Student: The target is a Rieske domain-containing protein from Pseudomonadota: MSFERGIVLAQLDALQDPGALVVVPHPDEPFASILLTRKGDRIAAFRNKCPHAGYPLQRSDGRVMVQEGRYIVCAAHGASFGIEDGRCAGGPCNNGDALERIAIVVRDGVVRVA

The starting antibody Fv is: VH: QVQLQESGPGLVKPSETLSLTCTVSGGSISDSKFYWGWIRQPPGKGLEWIGSIYYSGSANYNPSLKSRVTISVDTSKNQFSLKMNSMTAADTAVYYCAREPKVKGFFGRRPPERYVAYWGQGTLVTVSS VL: QSALTQPPSVSGAPGQRVAISCTGSSANIGAGNLVHWYQQLPRTAPKLLIYGDGLLISGVPDRFSGSQSGTSASLVITGLQPEDEADYFCQSWDDSLNIIVFGTGTKVTVL

Computed backbone of the complex, before any changes:
Amino acid sequence: MSFERGIVLAQLDALQDPGALVVVPHPDEPFASILLTRKGDRIAAFRNKCPHAGYPLQRSDGRVMVQEGRYIVCAAHGASFGIEDGRCAGGPCNNGDALERIAIVVRDGVVRVA
Amino acid sequence: QVQLQESGPGLVKPSETLSLTCTVSGGSISDSKFYWGWIRQPPGKGLEWIGSIYYSGSANYNPSLKSRVTISVDTSKNQFSLKMNSMTAADTAVYYCAREPKVKGFFGRRPPERYVAYWGQGTLVTVSS
Amino acid sequence: QSALTQPPSVSGAPGQRVAISCTGSSANIGAGNLVHWYQQLPRTAPKLLIYGDGLLISGVPDRFSGSQSGTSASLVITGLQPEDEADYFCQSWDDSLNIIVFGTGTKVTVL
């Protein structure tokens, strides 16, 4: 599913730093979700779908595990990805695997789909 | 983006019938992925689901209200409606129309779920002589 | 007429943590049916805040979280802010009555 340009994903100051957050852009489609990441001034967004098995990355409480402020850890099988670039960093993902990046803009303290 | 707009009288006399219409824009009432619902809220109180309808005309009602409620759909006008008979002061409330997705369960995880994705702005209905 | 039970109100100072309980039965939450949360700001319609498994609707800050276990659910707000002052409703499906069932509602007050 592609996401419509301009959708508000989050307020910048409401994101933990470092941190990761799963949001649901369309209330009708709860499983078409976006993973937001923050480390300092670097904000990134990815499709919430682990490349290994296609599972969403969050735990059953909706939270995403961030290790050492550097890695996103998939709750299903423990694959890890760089918090900034989404590239496989360990676990059951392969070298060259990556989270699918979603283009965003940050303007006036608001994170939107580009 | 879908928008839901309630319309109808704001004042109803005791024992009379309430008739409300919800007009859907930015989406189709015939979309098989959705149920179309009515929910009410007495002033300062909680939410009560009244019922919902599928575009085929199949309706499901709260048992506490079923004897006096009818929900109907008009696909040609992209609208659905609520009729509630024998109104009393206890029926004074804000009435909301709602879009309720049919969410397919993730295989091997959870069954399909019912919830409200979008609400109308609400319309106050007062029952008074 | 069946409703999920919530405390009528909870309060906290800015920056504090508040939790809102939502208690059901074996026919709804206890049957494994998901619990959703709605925020209702004063004089506005309710709005979906959290879908089921703690999934935040976009625009909702990550200081909101939801969880459920057994016949109960909980909404937690950490780092409480003045704009969080609202009514909050939980919601599930009731298998025995075949209805959408809402919680009784909780008013959150920021001191």

How does it sit?

Tutor: VH surrounds the target loop from Pro27 to Phe31, with VH Arg99 forming a salt bridge to target Asp28. VL CDR2 pairs backbone to backbone with target Val24. Numbering is sequential along each chain, and residues without a VH or VL label are the target's. Every structure and effect on binding here is computed, not measured.

Student: What does leucine in place of VL Ser58 do?

Tutor: Predicted affinity falls. Leucine reaches Pro25 but gives up serine's hydrogen bond to the Val8 backbone. Neighbouring VL Gly59 also loses its backbone bond to Leu9, suggesting that the bulk disturbs the fit.

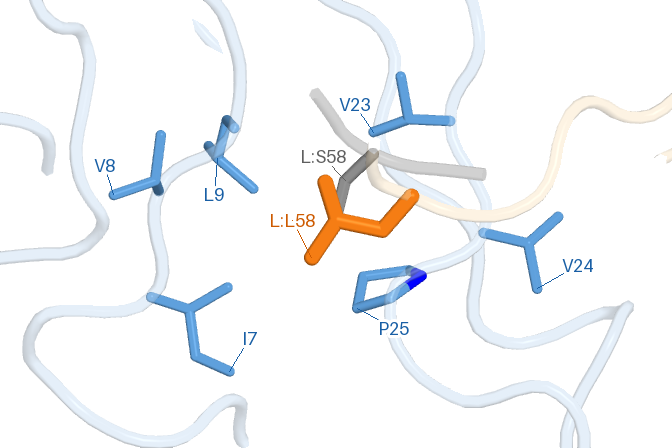
Leucine (orange) in place of VL Ser58 (gray), with target Val8, Leu9, Val23 and Pro25 (blue). The close-ups each come from a single predicted structure, whose polar contacts are dashed; some don't hold up in repeat predictions, and the text doesn't count them.

Student: And valine in place of VH Tyr118, with asparagine, glutamine and tryptophan in place of VL Asp53, VL Leu55 and VL Ile57?

Tutor: A large predicted loss, with no reliable pose. The original residues touched Val24, Pro27 and Asp28, among others, but no single mutation can be blamed.

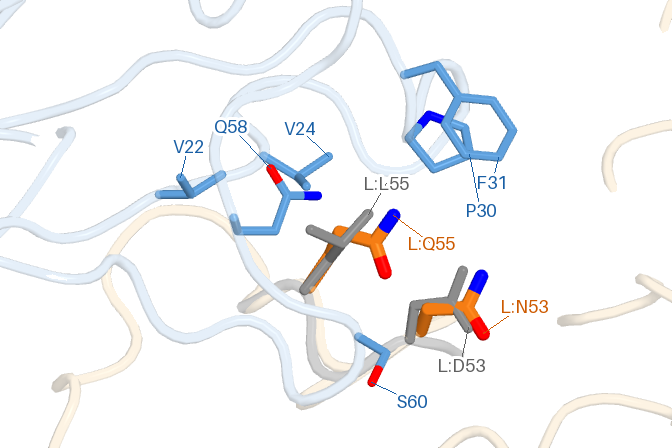
Glutamine at VL 55 and asparagine at VL 53, overlaid on the earlier pose near target Val24, Gln58 and Ser60.

Student: Phenylalanine in place of VH Tyr115?

Tutor: The modelled interface deteriorates. Without the hydroxyl, the hydrogen bond to the Pro27 backbone disappears and the ring rests against Pro30. VL Ser58 also loses contact with Val23, so the hydroxyl may not be the whole explanation.

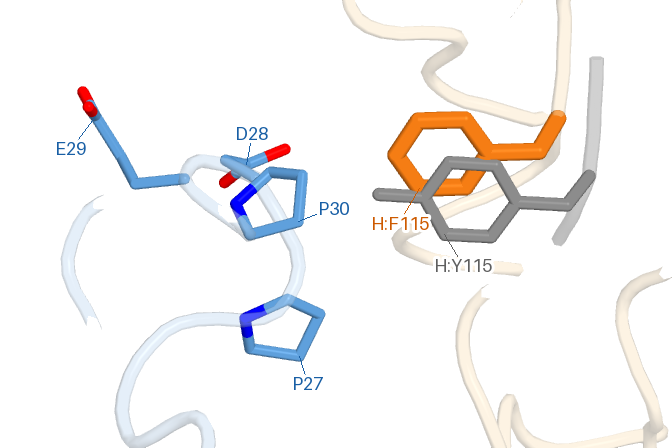
Phenylalanine in place of VH Tyr115, near target Pro27 and Pro30.

Student: What about arginine in place of VH Lys33, methionine in place of VH Phe106, phenylalanine in place of VL Leu55 and alanine in place of VL Ser58?

Tutor: Predicted affinity rises, making this the running best. VH Arg33 forms a salt bridge with Glu29, which lysine only grazed, and VH Met106 meets Phe31. VL Phe55 lies against a hydrophobic patch of Val24, Pro30, Phe31 and Pro56, while VL Ala58 keeps the backbone bond to Val24. VL Gly54 gains hydrogen bonds to Gln58 and Ser60 as VL Asp53 loses its bond to Gly62. The mutations' contributions cannot be separated.

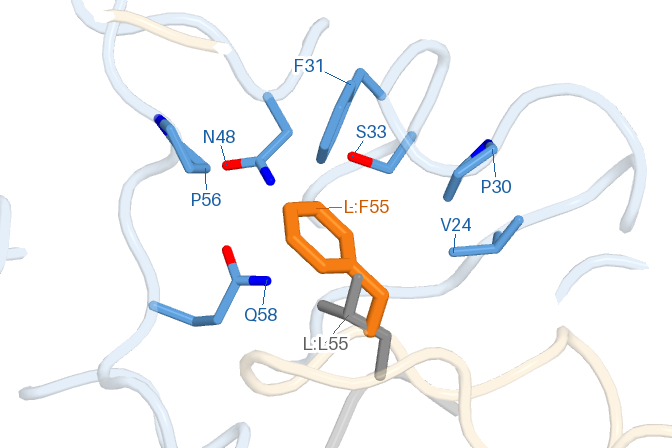
Phenylalanine in place of VL Leu55, among target Val24, Pro30, Phe31 and Pro56.

Student: Glutamine and tryptophan in place of VH Met106 and VH Phe107, with glutamine and isoleucine in place of VL Phe55 and VL Leu56?

Tutor: This variant is expected to reduce affinity sharply. VL Gln55 hydrogen-bonds to Ser33 and the Pro30 backbone, but the ring's contacts with Phe31 and Pro56 vanish, as do the VL Gly54 bonds. The other positions keep their partners, so lost aromatic packing is a plausible cause.

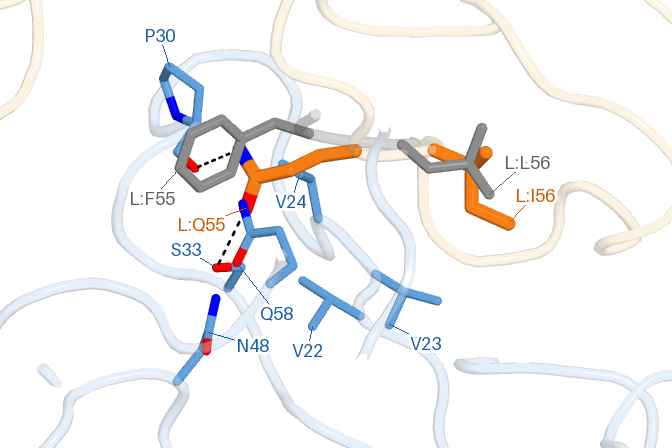
Glutamine at VL 55 and isoleucine at VL 56, near target Val23, Val24, Pro30 and Ser33.

Student: Phenylalanine in place of VH Tyr115 again, on this running best?

Tutor: Predicted affinity holds about level. Backbone bonds to Pro27 and Asp28 give way to contact with Pro30, while VH Met106 and VH Arg109 reach Pro56, perhaps compensating. Tyrosine stays.

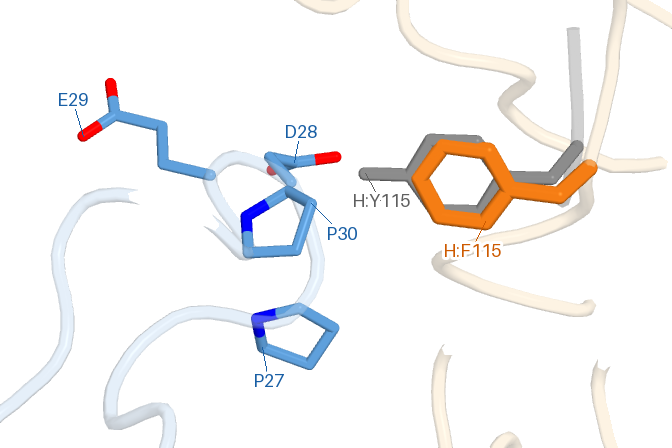
Phenylalanine in place of VH Tyr115, beside target Pro27, Asp28 and Pro30.

Student: Lysine in place of VH Pro101?

Tutor: The modelled interface deteriorates badly. The contacts do not explain it, since lysine adds a salt bridge to Glu29 and a bond to the Asp28 backbone. Proline's rigidity may help shape VH CDR3.

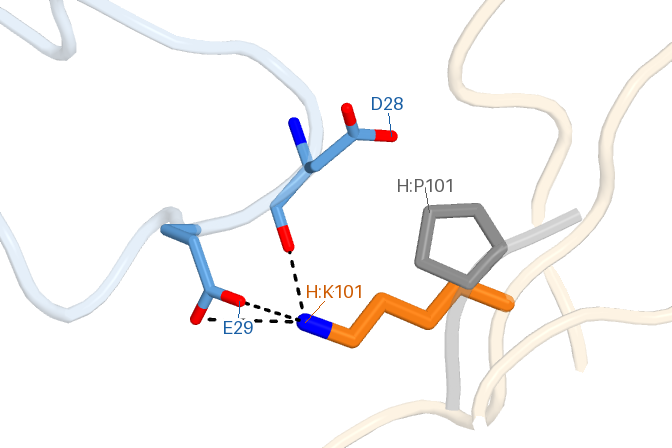
Lysine in place of VH Pro101, with target Asp28 and Glu29.

Student: How about threonine in place of VL Phe55?

Tutor: A predicted loss. Threonine hydrogen-bonds to Gln58 but no longer touches Pro30, Phe31 or Pro56, and the VL Gly54 bonds go again. This lone mutation suggests that covering the patch matters more than adding a polar contact.

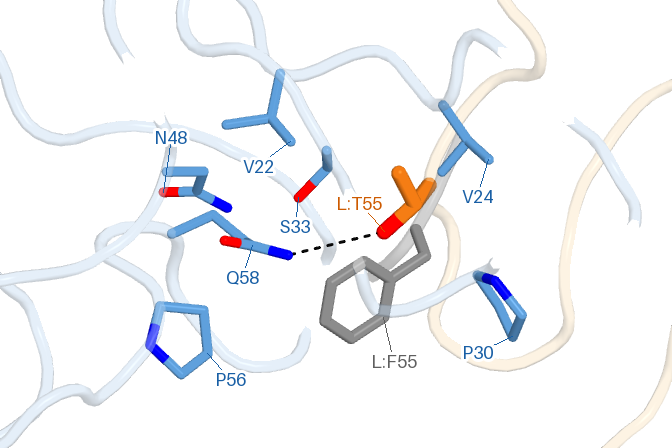
Threonine in place of VL Phe55, near target Val22, Val24 and Gln58.

Student: Tyrosine in place of VH Pro112, with isoleucine in place of VL Tyr51?

Tutor: The modelled interface improves, and both mutations join the running best. VL Ile51, a framework residue, keeps Pro30 and trades Phe31 for Pro27, while VH position 112 makes no lasting contact before or after. Isoleucine may fit the two prolines better, or the VH change may act through loop shape.

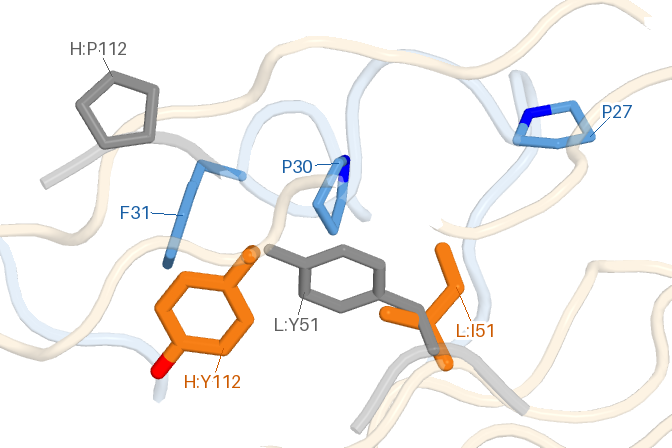
Isoleucine at VL 51 and tyrosine at VH 112, with target Pro27, Pro30 and Phe31.

Student: Methionine in place of VH Phe107 and phenylalanine in place of VH Tyr118?

Tutor: Little predicted change, so neither is kept. VH Met107 lets go of Tyr55, while VH Met106 picks up Pro30. VH Phe118 still rests on Pro27 and Asp28, suggesting that the hydroxyl there is dispensable.

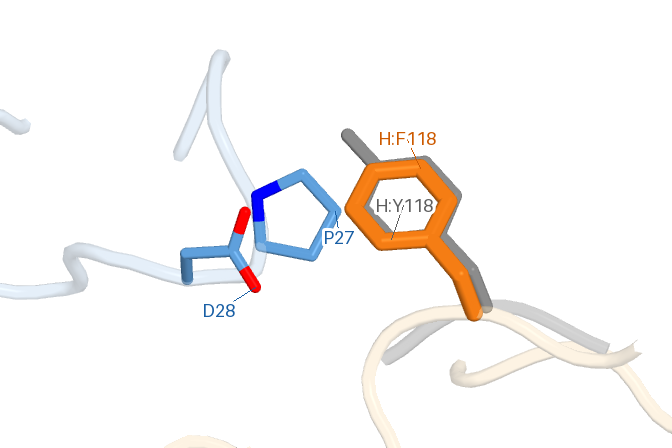
Phenylalanine in place of VH Tyr118, beside target Pro27 and Asp28.

Student: Methionine in place of VH Lys104?

Tutor: Predicted affinity is essentially unchanged. Either side chain only brushes Phe31, and lysine stays.

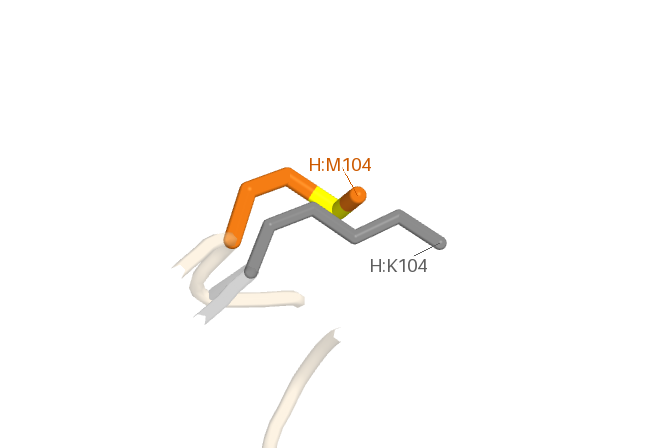
Methionine in place of VH Lys104, with no target residue close enough to show.

Student: Threonine in place of VH Tyr115 and methionine in place of VH Tyr118?

Tutor: Predicted affinity falls steeply, and the variant cannot be placed with confidence. Removing both rings beside Pro27 probably leaves that target loop poorly supported.

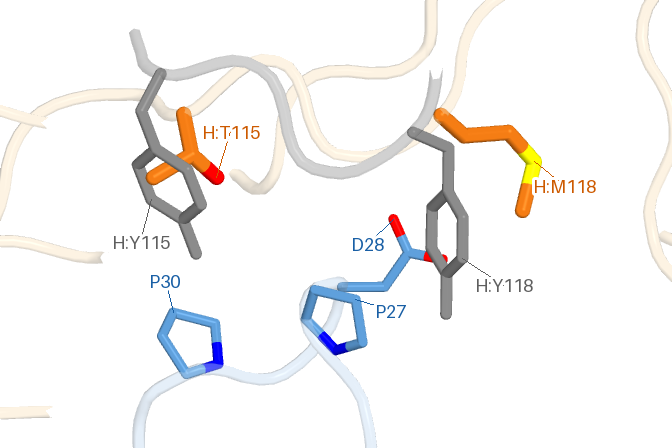
Threonine at VH 115 and methionine at VH 118, with target Pro27, Asp28 and Pro30.

Student: Asparagine in place of VH Tyr112 and arginine in place of VH Ala117?

Tutor: A large predicted loss, with the pose uncertain. Alanine sat against Pro27, where arginine may lack room, although the other mutation could contribute.

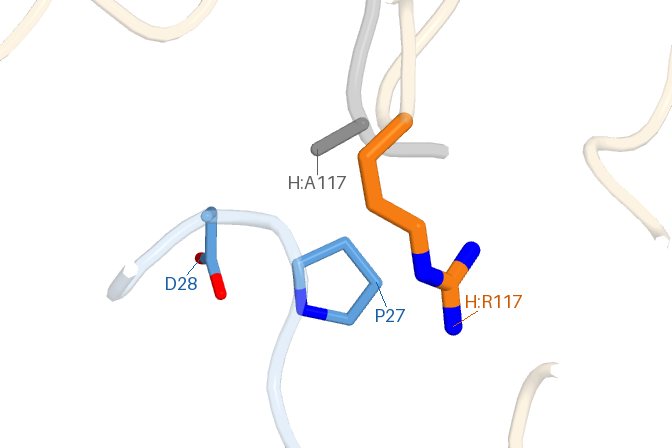
Arginine in place of VH Ala117, near target Pro27 and Asp28.

Student: Tyrosine in place of VH Ala117, with leucine in place of VL Asp53?

Tutor: The pair is expected to reduce affinity greatly, and no dependable pose emerges. VL Asp53 only skimmed Gln58, Arg59 and Ser60, so crowding at VH 117 is again a suspect, though unproven.

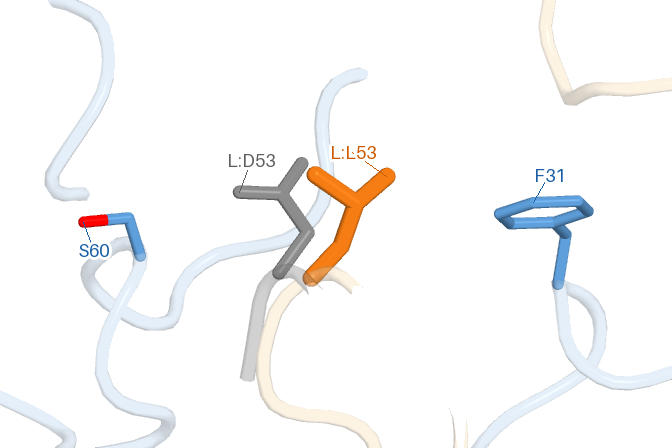
Leucine in place of VL Asp53, with target Phe31 and Ser60.

Student: Glycine in place of VH Phe107, with leucine, glutamine and leucine in place of VL Phe55, VL Leu56 and VL Ile57?

Tutor: The modelled interface deteriorates severely. VL Leu55 retains only Pro30, VH Gly107 loses Tyr55, and VL Gln56 loses Leu21. The VL Gly54 bonds also disappear. Thinner hydrophobic packing across several sites is the likely reason.

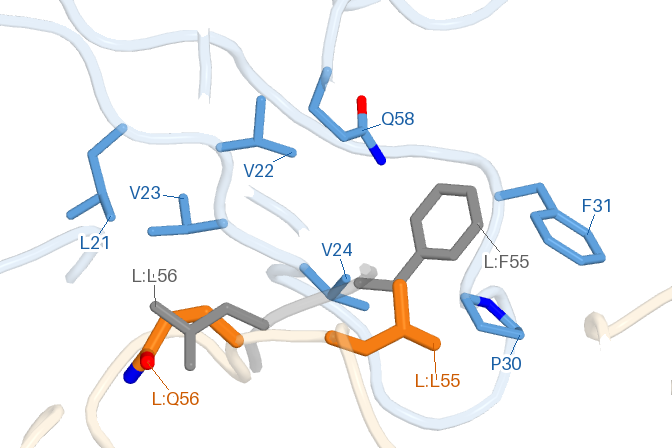
Leucine at VL 55 and glutamine at VL 56, near target Leu21, Val24 and Pro30.

Student: Glycine in place of VH Arg110?

Tutor: A predicted gain, and the new running best. Neither residue holds a stable target contact, but VH Arg109 now lies against Gln58 and bonds to its backbone, and VH Tyr112 reaches Pro30. Glycine's flexibility may let these neighbours settle onto the target.

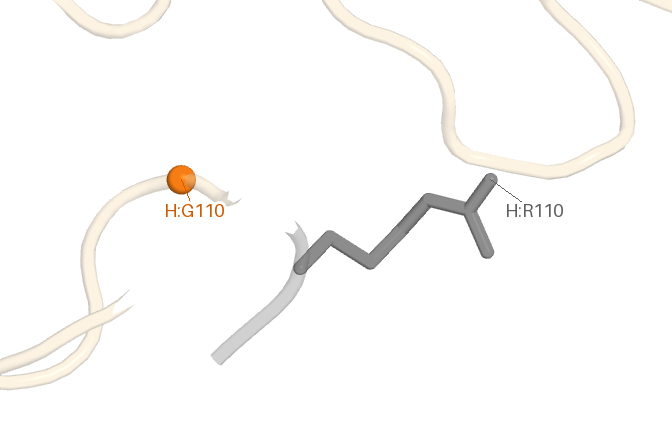
Glycine in place of VH Arg110, with the old binder overlaid on the new pose and no target residue close enough to show.

Student: Threonine, serine and tyrosine in place of VH Arg99, VH Gly108 and VH Ala117, plus threonine in place of VL Phe55?

Tutor: Predicted affinity falls sharply, leaving no trustworthy pose. The variant removes Asp28's salt-bridge partner, adds bulk beside Pro27 and takes the ring off the hydrophobic patch. Any of these could contribute.

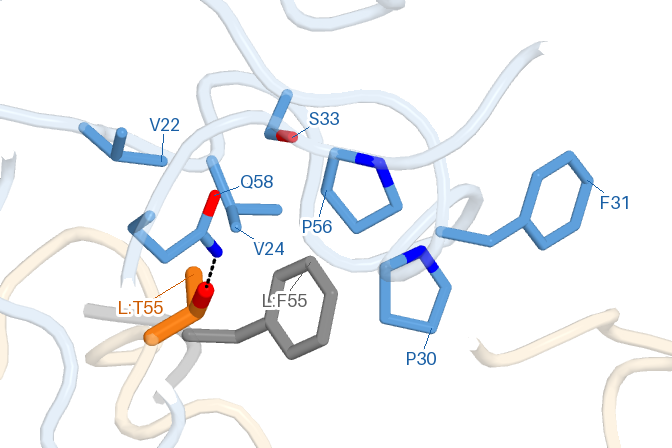
Threonine in place of VL Phe55, with target Val24, Pro30, Phe31 and Pro56.

Student: Which design is best overall?

Tutor: The running best with VH Gly110, a large predicted gain over the start, with a confidently modelled interface. It also carries VH Arg33, VH Met106, VH Tyr112, VL Ile51, VL Phe55 and VL Ala58.

Its sequence is: VH: QVQLQESGPGLVKPSETLSLTCTVSGGSISDSRFYWGWIRQPPGKGLEWIGSIYYSGSANYNPSLKSRVTISVDTSKNQFSLKMNSMTAADTAVYYCAREPKVKGMFGRGPYERYVAYWGQGTLVTVSS VL: QSALTQPPSVSGAPGQRVAISCTGSSANIGAGNLVHWYQQLPRTAPKLLIIGDGFLIAGVPDRFSGSQSGTSASLVITGLQPEDEADYFCQSWDDSLNIIVFGTGTKVTVL

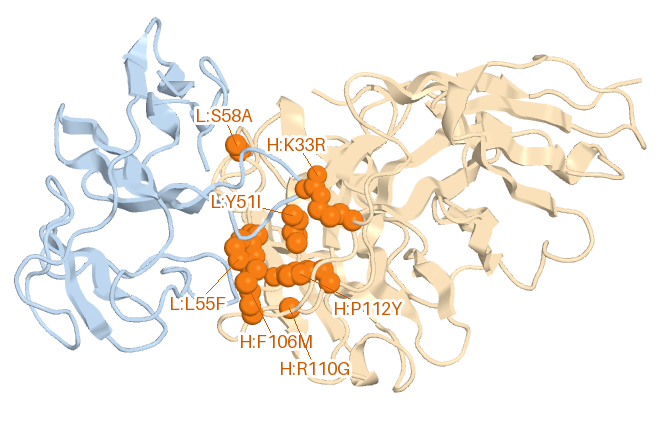
The final complex, with the target pale blue, the binder pale orange and side chains that differ from the start as orange spheres.

Student: So what does this target want from a binder?

Tutor: The predictions favor enclosing its Pro27 to Phe31 loop. Arginines at VH 33 and 99 meet the acidic Glu29 and Asp28, aromatic rings at VH 115 and 118 flank Pro27, and nonpolar side chains at VH 103, VH 106 and VL 51 cover Pro30 and Phe31. They also favor phenylalanine at VL 55 on the hydrophobic patch, and a small residue at VL 58, where the backbones pair. Proline at VH 101 and glycine at VH 110 seem to help through loop shape.

They argue against polar replacements at VL 55, removing the rings at both VH 115 and 118, and probably bulk at VH 117, though that was never changed alone. An added hydrogen bond or salt bridge is no guarantee of a predicted gain.